The binder covers a surface of strands and neighbouring loops on immunoglobulin domain-containing protein oig-4 from Caenorhabditis elegans, where nonpolar side chains lie among lysines and glutamates. It is an antibody Fv with a heavy chain (HC) and a light chain (LC). Every structure and binding effect here is computed, not measured.

Target: RGGRRGGKGKGKSNLQFAQVAEFSLVQTVLSDNRSAQIITGSHFSQTYRLGYKLLIICKARGDPRPTIKWYKEGAEIQPKASIHYYEKPIENDTIWSKLEVDPATMGDQGVYACVANNPHGVMAKNFKAEYTY

Starting binder: VH: QVQLVQSGAEVKKPGASVKVSCKASGYNFTKYAINWMRQAPGQGLEWMGWIVGNSRYKTYADKFQGRVTFTLDTSISTAYMELSRLRSDDTAVYYCAREEHLKDAFIITKWGQGTLVTVSS VL: DVVMTQSPLSLPVTLGQPASISCRSSQSLLFDDDNNELHWYLQKPGQSPQLLIYLASNRFWGVPDRFSGSGSGTDFTLKISRVEAEDVGVYYCMQPLYLPPTFGQGTKLEIK

In silico complex, binder last:
């Protein structure tokens, strides 16, 4: 279930990834049934315990199969020791992606986004991570 | 019917390698992941990793990283698990198992019959 | 790693009586609104494991309806309403949500 807002999925493709991640609280408009669509994902509100794992999952479908990039607070997440990515293709048109932070710390709070993209469109989903304890 | 048929039991010496095969039938081999697990005699189950597709998508459990390799031969619908630098505590039954998509989740639903690997001097 | 703790580890049951197996995880297995990534397997003597219950409460194809699963978050239960001789074996709960996927220690069900 994506939001609805016209116009944001078109334009310069590299710039679109970052801008879509920042505007992912607003709707995206599917341009056709081949467009990248996020069909399932983790709950919007993610809580984690300090020192334990933070997990966010995103599954996207499109023709061709979309790519997924992960963002935090509008910036593409860079590799580091505590951050792990996993991908699994499904059928010819679907990609499953998992972001796992282990161990998760106070600094891992914030708004995360997965952004799915293919030549026919882009879609993003936001996740707000907060620690408990 | 979905079947996973594994290679036969093996006896190895410490320091050697073993390669276990897992031949799949009854489904589109490249669409679903093959997971590898093991079970030491009288003990519980331990996940070793998974592989899917054309061997590009795989994950090894940290415990086995550097010693285990998963490969696929899609022309004969066969998955392979190779474990190197064997130790006596690698003695176990090794299983391959196929995932399915059920209710939008990945669920291990079919297991091979198991391959006993014994590591002894 | 997420620790999966089963109780009891040994479960002798009289034929025809109910059985109940508990599984507790060290971290919540709730993935979305209502789905818990918690599965139950049975390993009969001399056999490989077979799936019984997936996503905490769904019976897999061909599993008799005397088996049921319940629970959410960190606490889960497998129940057998009337134990039959063919139910003997070791029961495992398993979570694949957090890497690595982990299994419980197993509960050995026996007829006493």
């Amino acid at each position: 279930r994506g939001g609805r807002r016209g116009g944001k999925g078109k334009g310069k493709s590299n710039l679109q990834f970052a801008q879509v991640a920042e505007f992912s609280l607003v709707q995206t408009v599917l341009s056709d049934n081949r467009s990248a669509q996020i069909i399932t994902g983790s709950h919007f509100s993610q809580t984690y315990r300090l020192g334990y794992k933070l997990l966010i999952i995103c599954k996207a479908r499109g023709d061709p199969r979309p790519t997924i990039k992960w963002y935090k607070e509008g910036a593409e997440i860079q590799p580091k020791a505590s951050i792990h990515y996993y991908e699994k293709p499904i059928e010819n048109d679907t990609i499953w992606s998992k972001l796992e932070v282990d161990p998760a710390t106070m600094g891992d709070q914030g708004v995360y986004a997965c952004v799915a993209n293919n030549p026919h469109g882009v879609m993003a989903k936001n996740f707000k991570a907060e620690y408990t304890y | 019917q979905v079947q996973l048929v594994q290679s036969g039991a093996e006896v190895k010496k410490p320091g050697a390698s073993v390669k276990v095969s897992c031949k799949a039938s009854g489904y589109n081999f490249t669409k679903y992941a093959i997971n590898w697990m093991r079970q030491a005699p009288g003990q519980g189950l331990e996940w070793m990793g998974w592989i899917v597709g054309n061997s590009r998508y795989k994950t090894y459990a940290d415990k086995f990283q550097g010693r285990v390799t998963f490969t696929l031969d899609t022309s004969i619908s066969t998955a392979y698990m190779e474990l190197s630098r064997l130790r006596s505590d690698d003695t176990a039954v090794y299983y391959c198992a196929r995932e399915e998509h059920l209710k939008d989740a990945f669920i291990i639903t079919k297991w091979g019959q198991g391959t006993l690997v014994t590591v002894s001097s | 790693d997420v620790v999966m703790t089963q109780s009891p580890l040994s479960l002798p049951v009289t034929l025809g009586q109910p059985a109940s197996i508990s599984c507790r995880s060290s971290q919540s297995l709730l993935f979305d609104d209502d789905n818990n990534e918690l599965h139950w397997y049975l390993q009969k003597p001399g056999q490989s494991p077979q799936l019984l219950i997936y996503l905490a409460s769904n019976r897999f194809w061909g599993v008799p309806d005397r088996f049921s699963g319940s629970g959410s978050g960190t606490d889960f239960t497998l129940k057998i309403s009337r134990v039959e001789a063919e139910d003997v074996g070791v029961y495992y709960c398993m979570q694949p949500l957090y890497l690595p996927p982990t299994f419980g220690q197993g509960t050995k069900l026996e007829i006493k």

Numbering is sequential along each chain. Binder residues carry HC or LC, and unprefixed residues belong to the target. The baseline is the best design so far.

## Round 1

Claim: HC D104K is predicted to bind better than the baseline. Agree or disagree?

Result: Disagree; predicted binding is far worse. HC D104 in CDR-H3 forms a salt bridge with K59. Lysine probably turns that attraction into repulsion, and the variant cannot be placed reliably on the target. The aspartate stays.

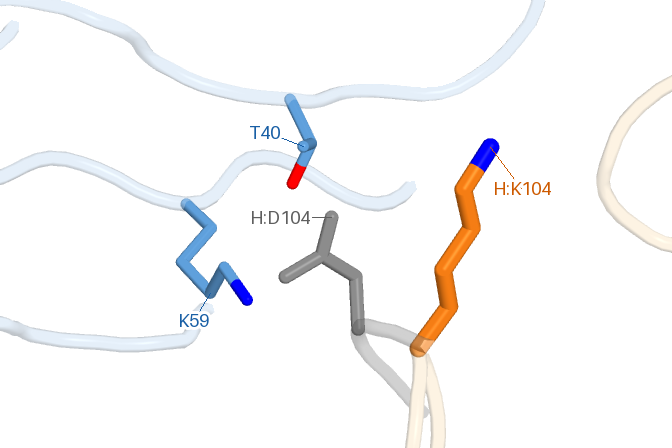
HC D104K with T40 and K59, showing the old side chain in gray, the new in orange and target residues in blue. These views use one predicted model apiece and draw its polar contacts as dashes; only those that persist from model to model count as bonds in the text.

## Round 2

How does binding shift, if at all, with HC G53R/E100V and LC D32N?

Result: Predicted binding shifts sharply upward, making this the baseline. None of the old residues touches the target consistently. LC N32 in CDR-L1 now hydrogen-bonds to the G41 and H43 backbone and rests against S42 and H43. HC R53 in CDR-H2 reaches P89, despite the like-charged R65 nearby, while HC V100 makes no lasting contact. The credit cannot be divided.

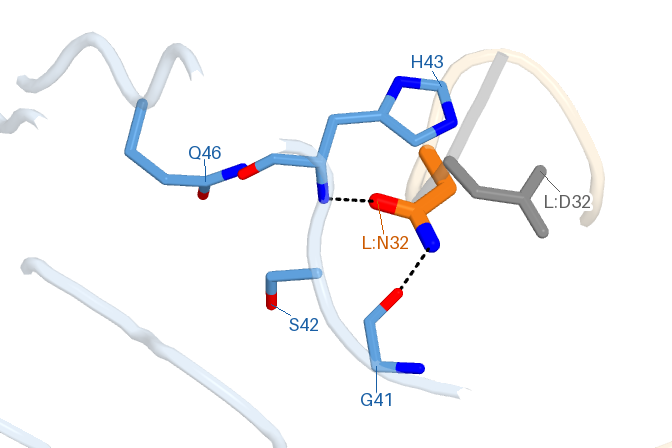
LC D32N with G41, S42, H43 and Q46.

## Round 3

Might LC Y98E be expected to bind more poorly?

Result: Yes, far poorer binding is expected, so the tyrosine stays. Both side chains lie against K53 and L55 from CDR-L3, but a carboxylate probably suits leucine and the hydrocarbon stem of lysine less than a ring does. LC Q27 also loses its hydrogen bond to the K53 backbone.

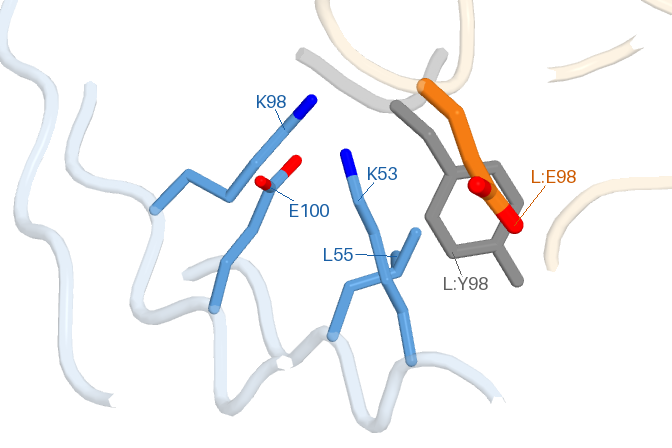
LC Y98E with K53, L55, K98 and E100.

## Round 4

Claim: HC W50E/D104E with LC Q27V improves predicted binding. Agree or disagree?

Result: Disagree; it is modelled to bind worse and is dropped. HC E50 in CDR-H2 trades tryptophan's packing against K88 and W96 for a salt bridge to K88 and a hydrogen bond to Y86. HC E104 still pairs with K59, while LC V27 keeps Y52 but loses K53. The new polar contacts apparently fail to cover the losses.

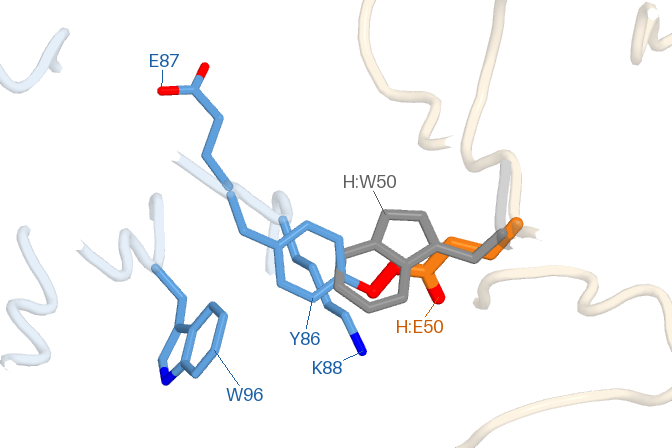
HC W50E with Y86, E87, K88 and W96.

## Round 5

Which way, if any, does binding shift with HC R53G and LC N32D/Y98F?

Result: It shifts downward in the prediction, and the baseline stands. The reversions remove the arginine's contact with P89 and the asparagine's hydrogen bonds to G41 and H43. LC F98 still meets K53 and L55, so the reversions are the likelier cause.

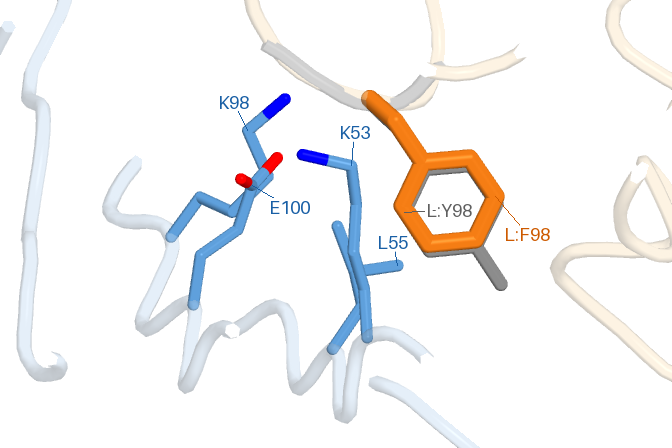
LC Y98F with K53, L55, K98 and E100.

## Round 6

Might HC Y57I bind the target more poorly?

Result: Yes, weaker binding is expected, and the tyrosine is kept. HC Y57 in CDR-H2 spans E87, P89 and I95. Isoleucine loses I95, probably because it lacks the ring's reach.

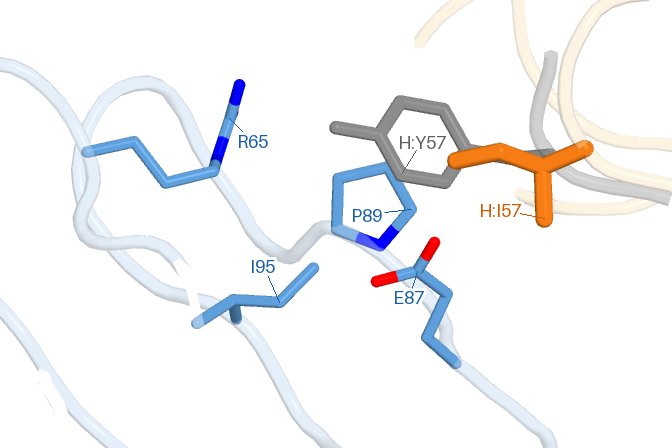
HC Y57I with R65, E87, P89 and I95.

## Round 7

Claim: LC F31Y/D34E/Y98F is a better predicted binder than the baseline. Agree or disagree?

Result: Agree, it is predicted to bind slightly better and becomes the baseline. LC Y31 in CDR-L1 keeps a ring against S42, L55 and I57 and adds a hydrogen bond to the S42 backbone. LC E34 only grazes H43, and LC F98 retains K53 and L55. The added hydroxyl may help, but it is not tested alone.

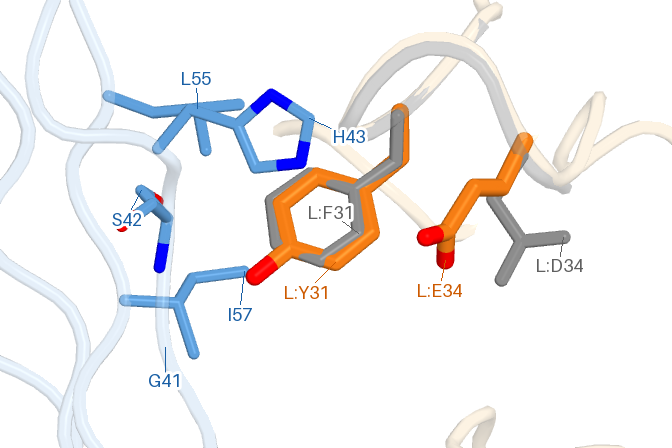
LC F31Y/D34E with G41, S42, H43, L55 and I57.

## Round 8

Can you say how binding shifts, if at all, with HC F106P and LC N32G/F98Y?

Result: Predicted binding falls steeply, with no dependable bound arrangement, and the variant is discarded. Proline removes the CDR-H3 ring that meets K88, I90 and W96, and may reshape the loop. Glycine removes the side chain beside S42 and H43. Either could matter more than restoring tyrosine beside K53 and L55.

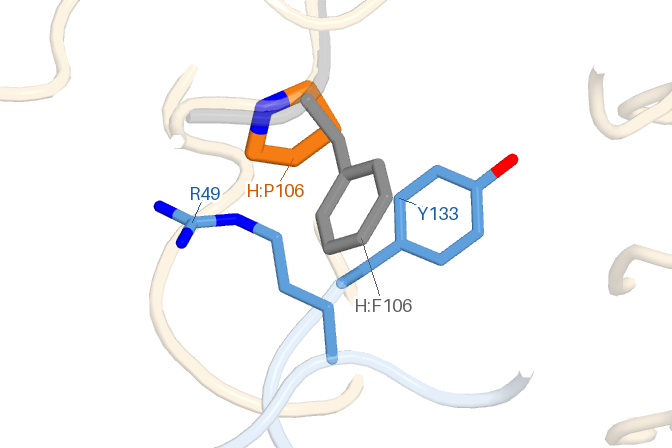
HC F106P with R49 and Y133, the old binder laid onto the new pose.

## Round 9

Might HC V52L be expected to weaken binding?

Result: Yes, much weaker binding is predicted, so valine stays. Both residues touch P89 from CDR-H2, but with leucine HC W50 loses W96, HC R53 loses P89 and HC Y57 loses I95. Although HC W50 gains other contacts, the extra bulk seems to unsettle its neighbours in this baseline.

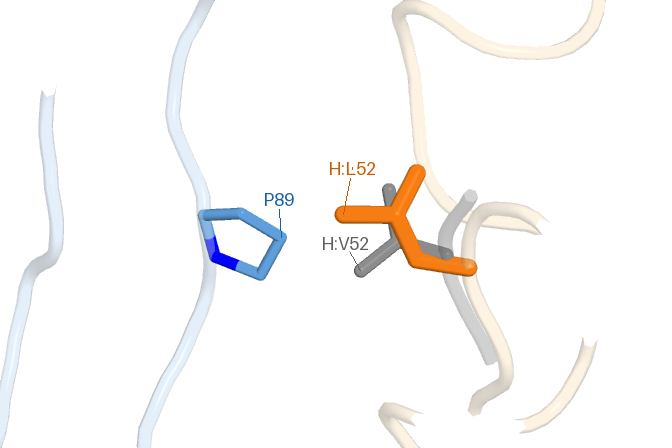
HC V52L with P89.

## Round 10

Claim: HC R53G with LC N32D/E34G is modelled to bind better. Agree or disagree?

Result: Disagree; modelled binding is worse, and the baseline holds. The glycines give up P89 and a faint touch on H43. LC D32 this time hydrogen-bonds to H43 and Q46, though not to G41. Aspartate can evidently engage this loop too, so the responsible replacement is unclear.

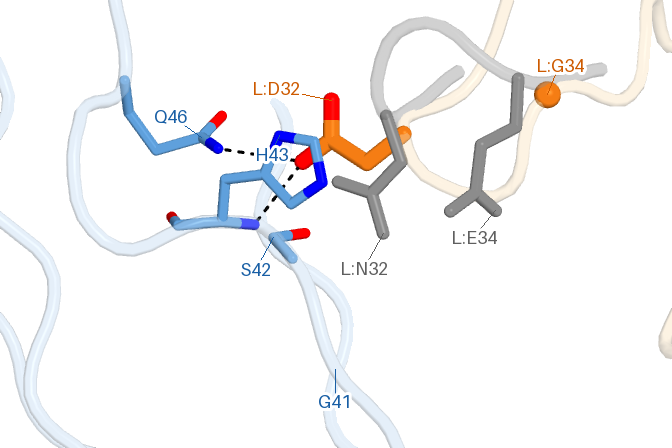
LC N32D/E34G with G41, S42, H43 and Q46.

## Round 11

How does binding move, if at all, with HC Y57T/F106D and LC Y31Q?

Result: It moves far downward in the prediction, and no trustworthy complex emerges. The replacements strip aromatic rings from the patches around P89, W96 and I57, respectively. Smaller polar side chains probably cover these poorly, though their effects cannot be separated. None is kept.

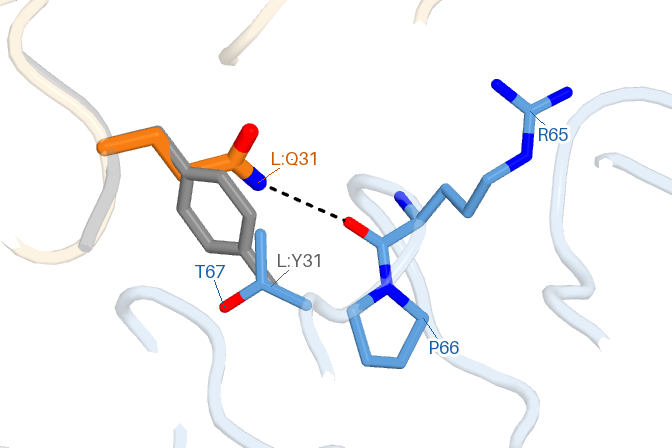
LC Y31Q with R65, P66 and T67, the old binder laid onto the new pose.

## Round 12

Might HC F29I/V52L/T109D bind more poorly?

Result: Yes, far poorer binding is expected, and the baseline remains. HC positions 29 (CDR-H1) and 109 (CDR-H3) have no stable target contact before or after. HC L52 still touches P89, but HC W50 loses Y86 and W96 and HC R53 loses P89, resembling round 9.

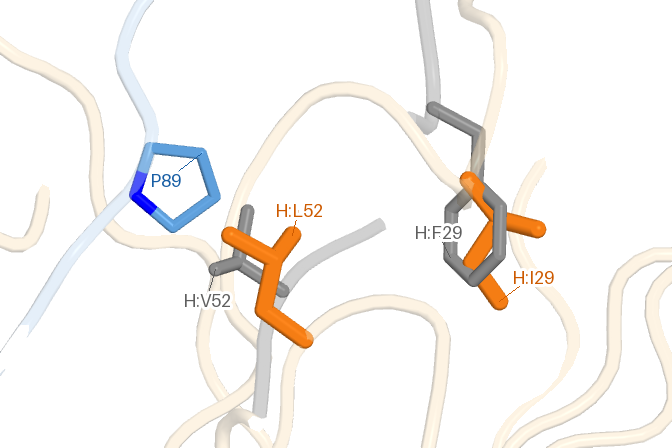
HC F29I/V52L with P89.

## Round 13

Claim: HC W50Q/T59S/H101N beats the baseline in predicted binding. Agree or disagree?

Result: Disagree; it is predicted to bind far worse, docks uncertainly and is dropped. In the baseline, HC W50 meets Y86, K88 and W96, HC T59 meets Y86, and HC H101 meets K59 and I90. Shrinking them together probably removes too much packing surface.

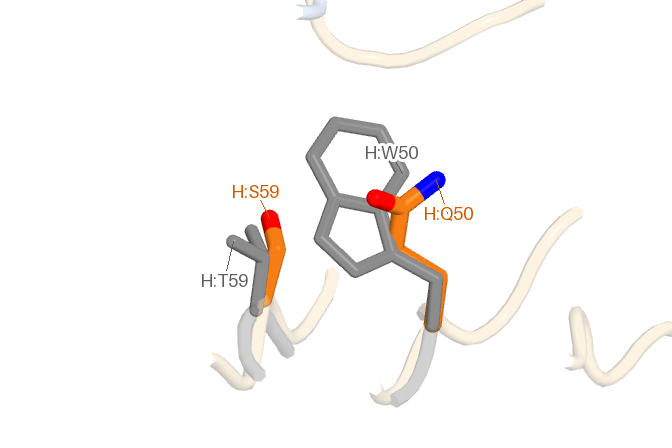
HC W50Q/T59S, the old binder laid onto the new pose, with no target residue near enough to draw.

## Round 14

What shift in binding, if any, comes with HC V52T and LC Y31F/F98Y?

Result: The computed shift is downward, so the baseline stays. HC T52 still touches P89, but brings a hydroxyl to a nonpolar contact. LC F31 keeps L55 and I57 but loses S42, hydrogen bond included. These costs may outweigh the contact LC Y98 adds with E100.

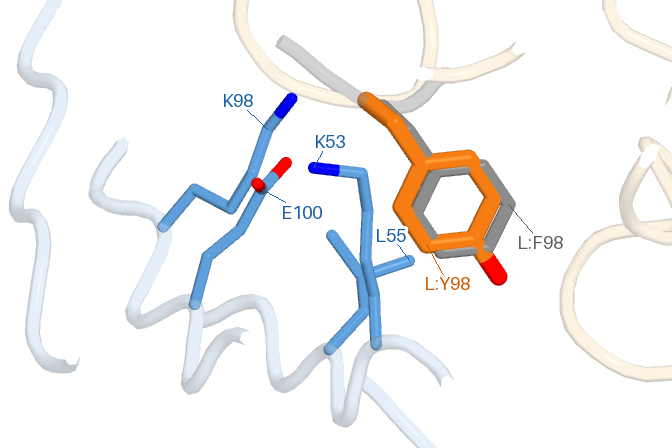
LC F98Y with K53, L55, K98 and E100.

## Round 15

Might LC L99T be expected to bind more poorly?

Result: No; it is predicted to bind better and becomes the baseline. This CDR-L3 position keeps its backbone hydrogen bonds to K53 and E100 and its contact with Y86. Where leucine merely leans on K98, threonine hydrogen-bonds to it. That polar match plausibly explains the gain, even though HC W50 loses Y86 and W96.

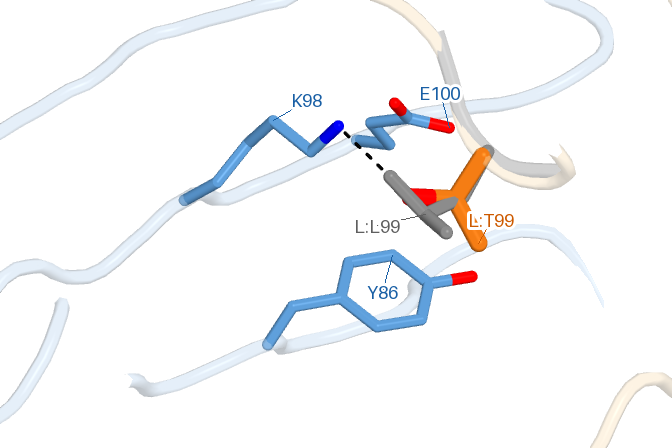
LC L99T with Y86, K98 and E100.

## Round 16

Claim: HC F29I/V52L with LC E37D is a better predicted binder. Agree or disagree?

Result: Disagree; predicted binding is about equal, and the baseline is retained. HC position 29 and LC position 37 remain without steady target contact. HC L52 touches K88 as well as P89, and HC H101 gains a hydrogen bond to K59, while HC Y57 loses I95 and LC Y31 loses S42. The contacts do not clearly explain why leucine is tolerated here, unlike in rounds 9 and 12.

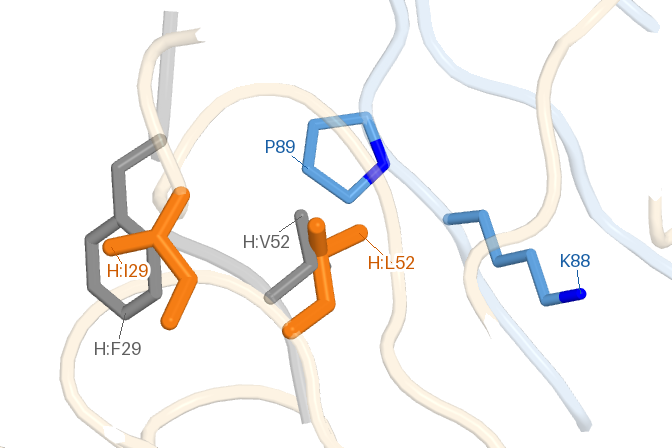
HC F29I/V52L with K88 and P89.

## What the target wants

The best design comes from round 15. It carries HC G53R/E100V and LC F31Y/D32N/D34E/Y98F/L99T and is predicted to bind far better than the start.

Final binder: VH: QVQLVQSGAEVKKPGASVKVSCKASGYNFTKYAINWMRQAPGQGLEWMGWIVRNSRYKTYADKFQGRVTFTLDTSISTAYMELSRLRSDDTAVYYCAREVHLKDAFIITKWGQGTLVTVSS VL: DVVMTQSPLSLPVTLGQPASISCRSSQSLLYNDENNELHWYLQKPGQSPQLLIYLASNRFWGVPDRFSGSGSGTDFTLKISRVEAEDVGVYYCMQPLFTPPTFGQGTKLEIK

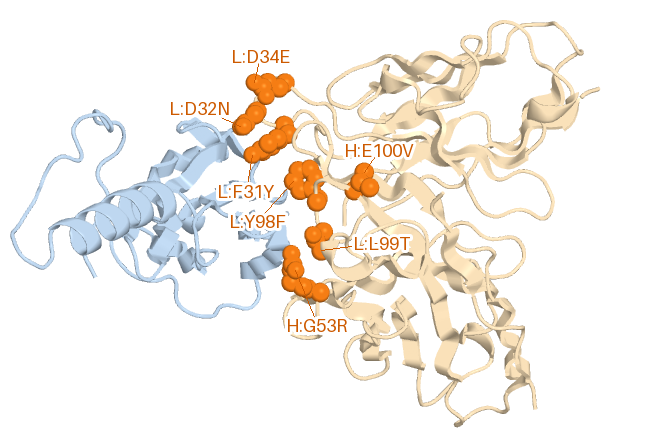
The final complex, with the target pale blue, the binder pale orange and side chains that differ from the start as orange spheres.

The predictions favor aromatic cover over the target's strands. Single replacements support rings at HC 57, across E87, P89 and I95, and at LC 98, against K53 and L55. Grouped replacements suggest the same for HC W50 on K88, HC F106 on I90 and W96, and LC Y31 on L55 and I57.

They also favor polar partners for the lysines: an acid at HC 104 for K59 and threonine at LC 99 for K98. HC E99 pairs with K88 but is untested. Hydrogen-bond donors at LC 31 and 32 appear to suit the backbone from G41 to H43, and HC R53 appears useful beside P89, though these gains come only in combinations.

The predictions argue against a positive charge at HC 104, a carboxylate at LC 98 and trading interface rings for small polar side chains. At HC 52, compact valine is the safest partner for P89, since leucine's cost seems to depend on the surrounding sequence.